# A minibinder against a DUF1871 protein

A tyrosine on one helix of the target sits amid this binding site, with nonpolar side chains and several acidic residues around it. The target is a DUF1871 domain-containing protein from Bacillales, and the binder is a helical minibinder of 94 residues. All structures and binding changes here are computed predictions, not experimental observations.

Target sequence: MEVQVMHMMMYQALDQWDPFRCGEGNYDTEIADAIHAVHDLDSPDKLARKIQGIYEFSFESIIPLEQCKKMAETLLVIKNSGSCTI

Starting binder: SSFAKRLVNVAKKYIKDPKIQKKLEEIEESGEYSLELMKEILVKELDRLAKEYPKLREFIEEEKSLFLEAVKNGDAEEAALHARYAFFYVELNQ

The predicted pose of the binder on its target:
Amino acid sequence: MEVQVMHMMMYQALDQWDPFRCGEGNYDTEIADAIHAVHDLDSPDKLARKIQGIYEFSFESIIPLEQCKKMAETLLVIKNSGSCTI
Amino acid sequence: SSFAKRLVNVAKKYIKDPKIQKKLEEIEESGEYSLELMKEILVKELDRLAKEYPKLREFIEEEKSLFLEAVKNGDAEEAALHARYAFFYVELNQ
């Protein structure tokens, strides 16, 4: 349940982000890859570059790294809150 | 109609059954959106997935319950979120 709440929070944040304005529900593949990457990476900079690459592969467009870093930081906060939530 | 339209969008993305896809296209072409019909369609698909993936049944039942509560409360954003998340989680963990 705690891990599933963490994943739902990550899903919601990434789906609401909508960086190419495609609308909700259009990023499931990228979101799955990003959630997987969050479990593998603890560096905001490394995670941001990974997110950028995931979305670039699918959409053939580059999201500015600063946007990816803000999202990476959000995802890492969610990950760490799931470990220490009271 | 906005509520039911959101649920049609969820169903179109996740329900693979060609008969249901054809029905959803007919709904969109006619513009005759029914919240009760869309609730029934999505619940049936979640029930089918719970049977197909028994290890995910408890998760699916919980999200189905949250979806139904959101529909009851008239919260279209929450209902669509729980439906999409349930389908997403099944795809992630199958």
């Amino acid at each position: 349940m705690e891990v599933q709440v963490m994943h739902m929070m990550m899903y919601q944040a990434l789906d609401q982000w909508d960086p190419f304005r495609c609308g909700e529900g259009n990023y499931d593949t990228e979101i799955a890859d990003a959630i997987h990457a969050v479990h593998d990476l603890d560096s905001p900079d490394k995670l941001a570059r990974k997110i950028q690459g995931i979305y670039e592969f699918s959409f053939e467009s580059i999201i500015p790294l600063e946007q990816c870093k803000k999202m990476a930081e959000t995802l890492l906060v969610i990950k760490n809150s799931g470990s220490c939530t009271i | 109609s906005s509520f039911a339209k959101r649920l049609v969008n969820v169903a179109k993305k996740y329900i693979k059954d060609p008969k249901i896809q054809k029905k959803l296209e007919e709904i969109e072409e006619s513009g005759e959106y029914s919240l009760e019909l869309m609730k029934e369609i999505l619940v049936k698909e979640l029930d089918r997935l719970a049977k197909e993936y028994p290890k995910l049944r408890e998760f699916i039942e919980e999200e189905k319950s949250l979806f139904l509560e959101a529909v009851k409360n008239g919260d279209a954003e929450e209902a669509a979120l729980h439906a999409r998340y349930a389908f997403f989680y099944v795809e992630l963990n199958q």

Each trial makes one or more swaps in the working design, the best binder so far, and is compared with it.

## The binder's fifth helix and its neighbour

Trial 1 alters binder Leu81, which lies against target Tyr11 and Gln12, and binder Tyr85, which touches target His7, Met8 and Tyr11 and hydrogen-bonds to the backbone of Gln4 and Met8. Consider Leu81Glu/Tyr85Lys, which tends to worsen predicted binding. No reliable bound structure emerges. Charges probably suit this largely nonpolar patch poorly, though neither swap is isolated.

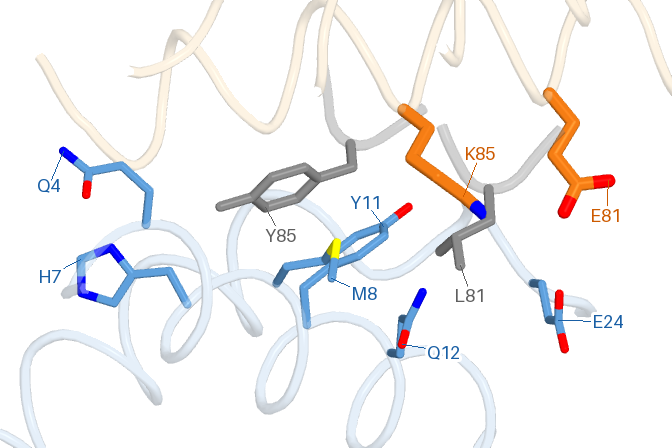
Leu81Glu/Tyr85Lys, with old side chains gray, new ones orange, and target residues including Met8, Tyr11 and Gln12 blue. Each close-up shows one of several predicted models, with close polar atoms joined by dashes; the discussion ignores those that don't recur across predictions.

Trial 2 puts valine in place of binder Arg84, which forms salt bridges with target Asp15 and Glu24. With Arg84Val, the modelled association seems to deteriorate. The binder's placement becomes uncertain, plausibly because a short, neutral side chain cannot pair with those carboxylates.

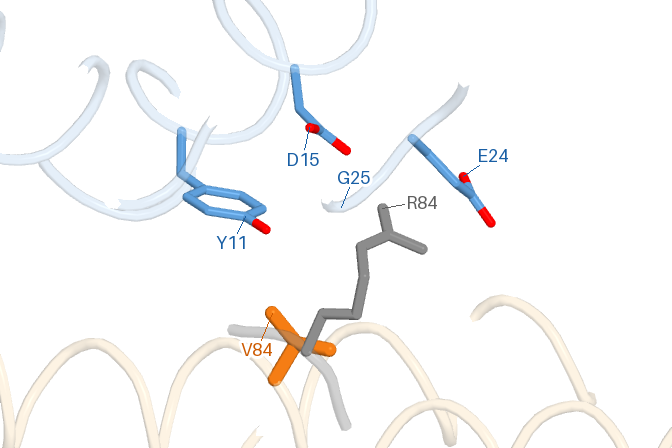
Arg84Val beside target Tyr11, Asp15, Glu24 and Gly25.

Trial 3 changes binder Phe59, which meets target Gln4 from the fourth helix, along with Leu81 over target Tyr11 and Gln12. If the binder undergoes Phe59Val/Leu81Arg, the complex is expected to form less readily. Its geometry is unresolved, and either lost aromatic surface or added charge could be responsible.

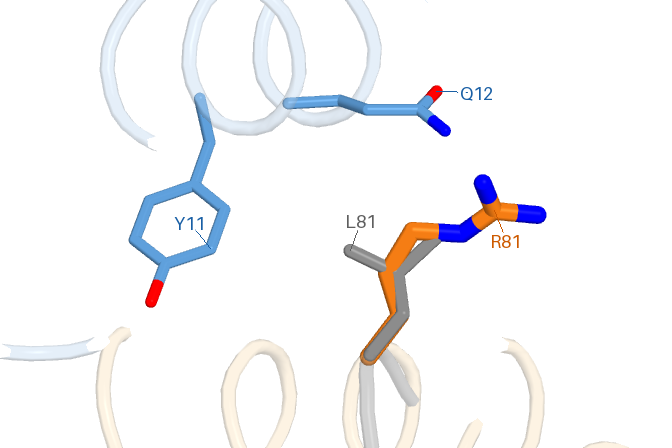
Leu81Arg near target Tyr11 and Gln12, with the variant laid onto the earlier design's pose.

## The binder's N-terminal helices

Trial 4 reverses the charge of binder Lys22, a second-helix residue with no lasting target contact. The Lys22Glu mutant is predicted to bind about as the working design does. Glutamate finds no partner either, which likely explains the indifference, and the swap is not kept.

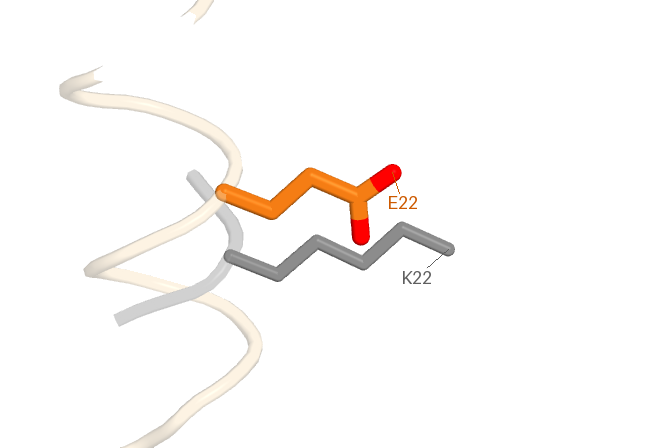
Lys22Glu, with no target residue close enough to draw.

Trial 5 removes the hydroxyl of binder Tyr14, a residue hydrogen-bonded to target Asp28. Tyr14Phe vs. the working design: weaker in the prediction. No dependable pose results. In this background, the cost may come from leaving a bulky ring beside a carboxylate with no hydrogen bond to offer it.

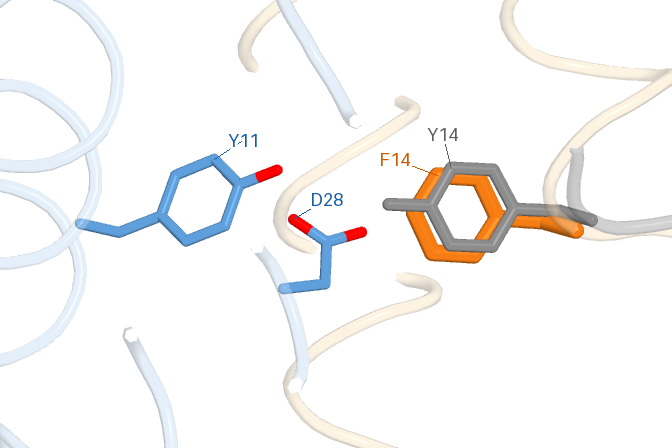
Tyr14Phe near target Tyr11 and Asp28.

Trial 6 trims binder Arg6, salt-bridged to target Glu24, and binder Phe59, which touches target Gln4. Consider Arg6Ala/Phe59Ala, which tends to worsen computed binding. The variant cannot be placed with confidence. Alanine is presumably too short for either contact, but the two effects cannot be separated.

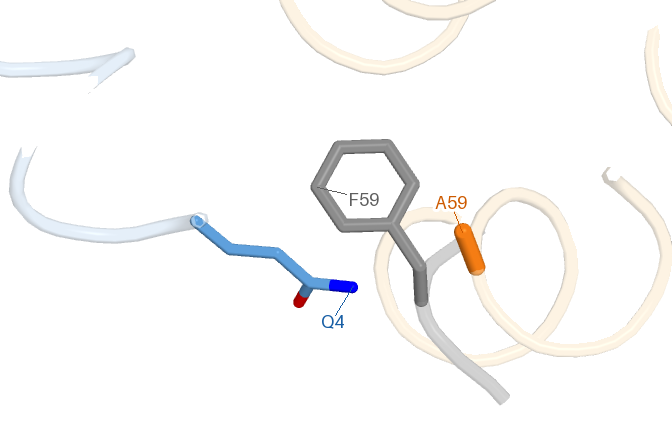
Phe59Ala beside target Gln4.

## Along the target's N-terminal helix

Trial 7 takes the hydroxyl from binder Tyr85, which bonds to the target backbone at Gln4 and Met8 and rests against His7, Met8 and Tyr11. With Tyr85Phe, the predicted association seems to improve. The ring keeps its packing partners, and binder Tyr89 gains contact with target His7. Burying the hydroxyl may have cost more than its hydrogen bonds repaid. Tyr85Phe joins the working design.

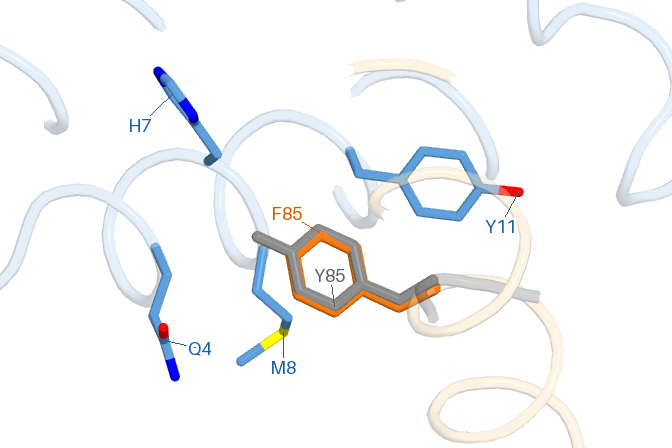
Tyr85Phe among target Gln4, His7, Met8 and Tyr11.

Trial 8 returns to binder Arg84, now leaning on target Tyr11 as well as pairing with Asp15 and Glu24. If the binder undergoes Arg84Met, the complex is expected to form far less readily. No clear binding mode remains. Methionine retains much of arginine's length, so the missing charged group is the likely cause.

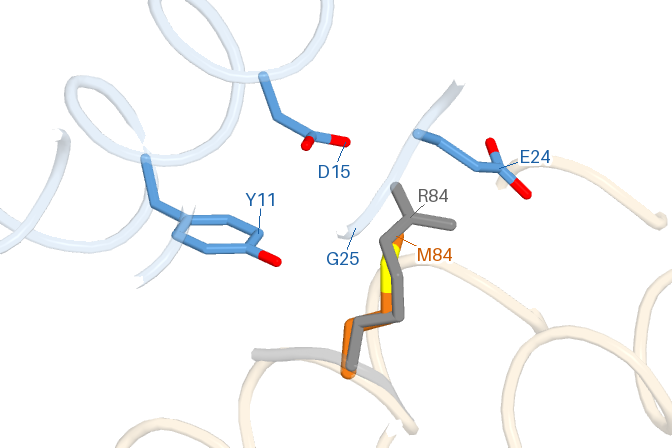
Arg84Met laid onto the earlier design's pose, near target Tyr11, Asp15 and Glu24.

Trial 9 changes only binder Leu81, which covers target Tyr11 and Gln12. The Leu81Arg mutant should, by the model, bind far less avidly than the working design. Its contacts cannot be assigned, but a long, charged side chain probably fits badly where compact leucine sits.

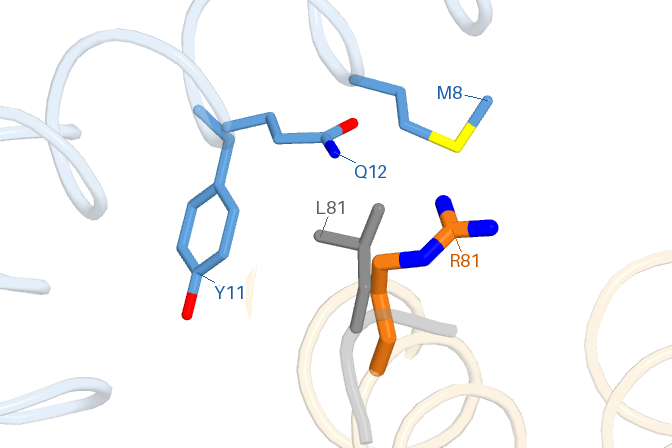
Leu81Arg beside target Met8, Tyr11 and Gln12.

Trial 10 puts histidine at binder Leu92, which only grazes target His7, Ala32 and His36. Leu92His vs. the working design: roughly equivalent in predicted binding. Histidine settles against target Ala32, while binder Tyr89 loses target His7. These small changes may cancel, and leucine stays.

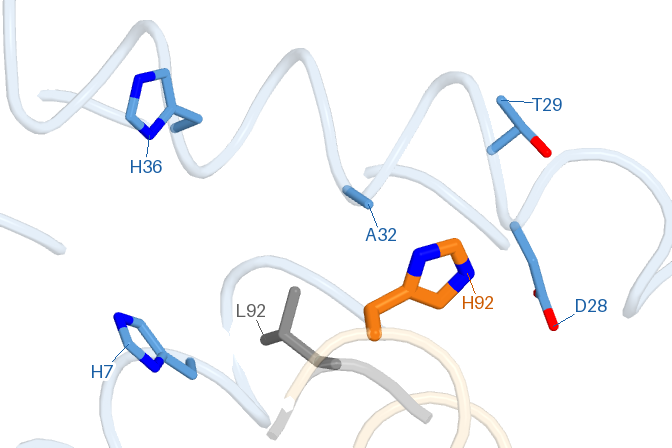
Leu92His near target His7, Ala32 and His36.

Trial 11 shrinks binder Tyr89, which lies across target Gln4 and His7. Consider Tyr89Ile, which tends to improve modelled binding. Isoleucine just brushes Gln4, but new packing appears between binder Tyr14, His82 and Leu92 and target Asp28, Met8 and His7, respectively. The smaller side chain may let the surfaces sit closer. Tyr89Ile is carried forward with Tyr85Phe.

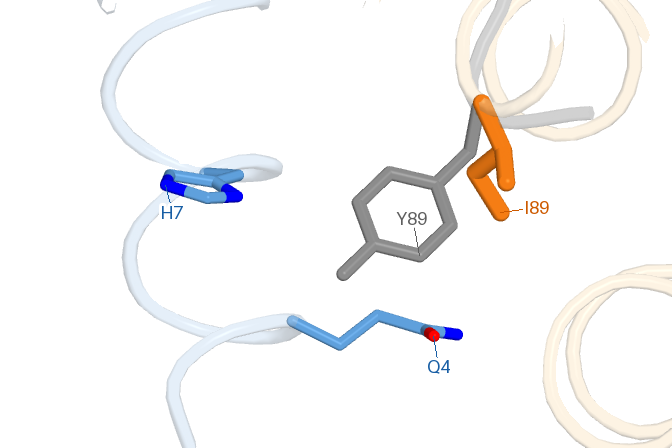
Tyr89Ile beside target Gln4 and His7.

## The polar rim and the patch around target Tyr11

Trial 12 alters binder Tyr14 and Glu63, which in the working design hydrogen-bond to target Asp28 and Gln4, respectively. With Tyr14Asn/Glu63Gln, the computed association seems to deteriorate sharply. The bound arrangement is uncertain. Either hydrogen bond could be disturbed, and this trial alone cannot assign the loss.

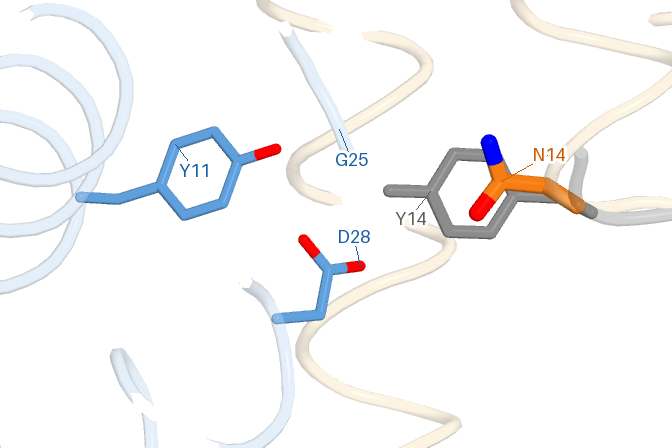
Tyr14Asn laid onto the earlier design's pose, near target Tyr11, Gly25 and Asp28.

Trial 13 changes only binder Glu63, the partner of target Gln4. If the binder undergoes Glu63Lys, the complex is predicted to form much less readily. No trustworthy pose is found. Lysine cannot accept a hydrogen bond from the glutamine, and together with trial 12 this suggests that the negative charge matters.

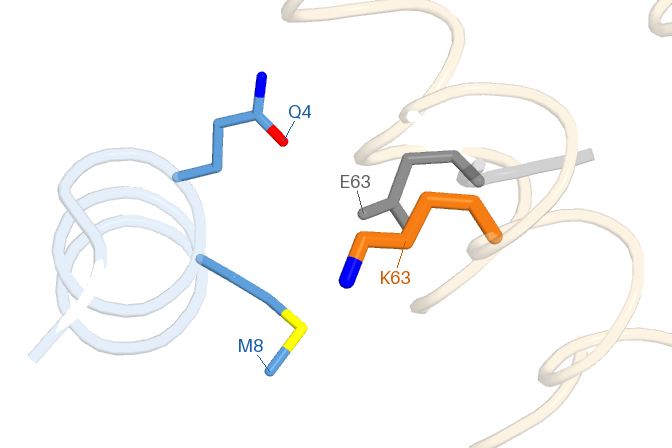
Glu63Lys near target Gln4 and Met8.

Trial 14 enlarges binder Leu81, now nestled among target Met8, Tyr11 and Gln12. The Leu81Phe mutant is expected to bind much less avidly than the working design. The ring keeps Met8 and Tyr11 but loses Gln12. Binder His82 also loses target Met8, while binder Ile89 gains target His7. Such modest shifts hardly explain so large a drop, though the ring may be too bulky.

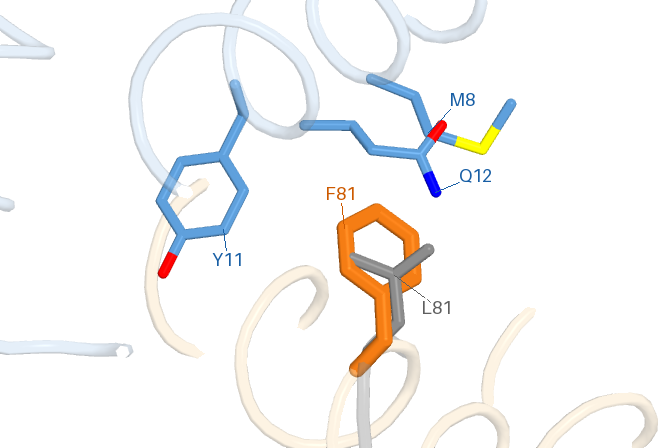
Leu81Phe against target Met8, Tyr11 and Gln12.

Trial 15 places tyrosine at binder Arg6, which pairs with target Glu24. Arg6Tyr vs. the working design: predicted to be far weaker. The binder has no well-defined position, and loss of the salt bridge is a likely reason.

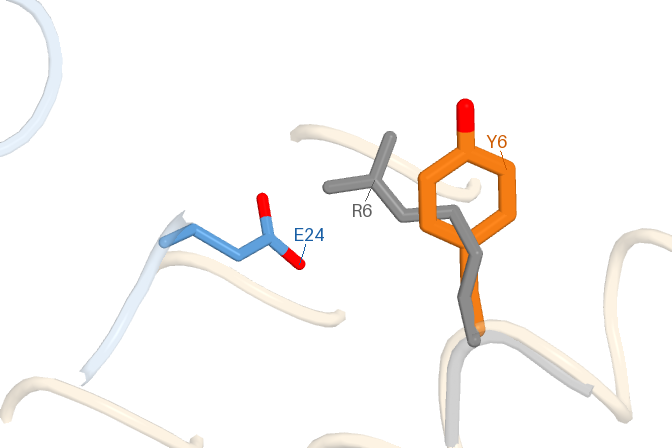
Arg6Tyr laid onto the earlier design's pose, beside target Glu24.

Trial 16 puts lysine at binder Phe88, whose ring sits among target Tyr11, Asp28, Ile31, Ala32 and Ile35. Consider Phe88Lys, which tends to worsen predicted binding greatly. The model settles on no convincing complex. Even with Asp28 nearby, this mostly hydrophobic pocket probably cannot repay the burial of a charge.

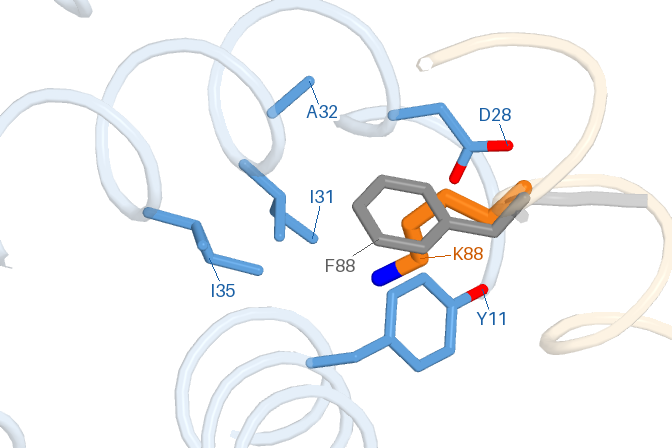
Phe88Lys laid onto the earlier design's pose, among target Tyr11, Asp28, Ile31, Ala32 and Ile35.

Trial 17 changes binder Tyr14, which touches and hydrogen-bonds to target Asp28, and binder Phe85, now against target Gln4, His7, Met8 and Tyr11. With Tyr14Asn/Phe85Ile, the modelled association seems to improve. Asn14 makes no persistent contact, and Ile85 meets target Met8, Tyr11 and Gln12. Binder Leu56 gains target Gln4, and binder Glu58 and Phe59 reach target Met1. In exchange, binder Leu81 and His82 lose target Tyr11 and Met8, respectively, and binder Arg84 loses its salt bridge to target Glu24.

The smaller side chains may let the binder shift and engage its fourth helix more fully. Both swaps are kept, and neither can be credited alone. Since Asn14 is tolerated here, Glu63Gln becomes the likelier cause of the drop in trial 12.

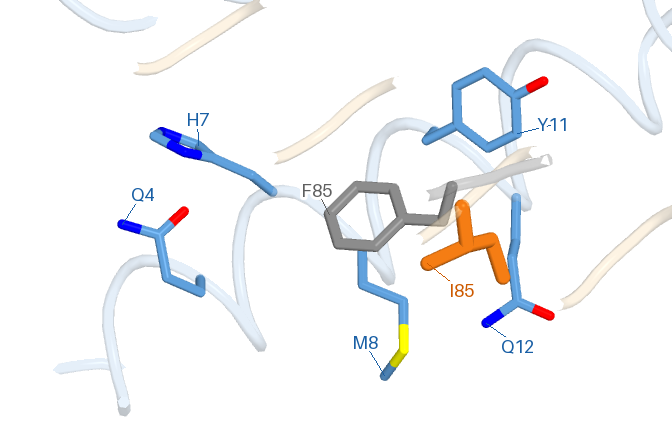
Phe85Ile among target Gln4, His7, Met8, Tyr11 and Gln12.

## The whole interface

The best design comes from trial 17. It differs from the start by Tyr14Asn/Tyr85Ile/Tyr89Ile and is predicted to bind far better, with a confidently modelled interface.

Final binder: SSFAKRLVNVAKKNIKDPKIQKKLEEIEESGEYSLELMKEILVKELDRLAKEYPKLREFIEEEKSLFLEAVKNGDAEEAALHARIAFFIVELNQ

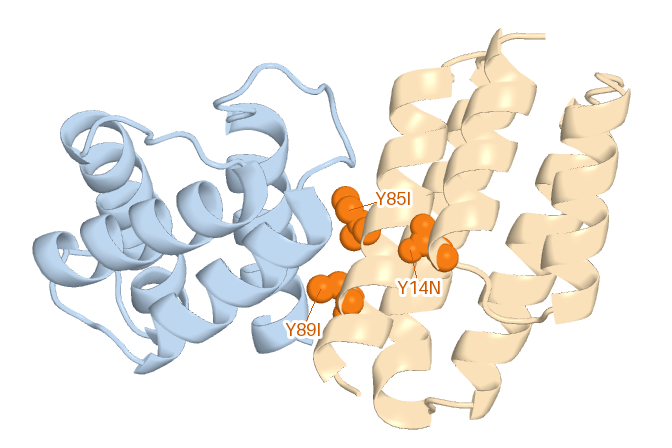
The final complex, with the target pale blue, the binder pale orange, and side chains that differ from the start as orange spheres.

The predictions favor a nonpolar face on the binder's fifth helix. Phe88 fills the pocket formed by target Tyr11, Ile31, Ala32 and Ile35, with binder Leu92 alongside, where histidine is also tolerated. Binder position 85 does better without tyrosine's hydroxyl, as phenylalanine or, together with Asn14, as isoleucine. Position 89 prefers isoleucine to tyrosine. Leucine fares best of the residues tried at 81, although it is not among the final design's steady contacts.

Around that face, the predictions favor binder Arg6 opposite target Glu24 and binder Arg84 opposite target Asp15. Binder Phe59 covers target Met1, Gln4 and Met8, but is never tested alone. Binder Glu63 seems worth keeping, even though its hydrogen bond does not persist in the final complex. The changes to avoid are charge at binder positions 81 and 88 (and probably 85), an aromatic ring at 81, lysine at 63, and loss of either arginine facing the target's acidic rim.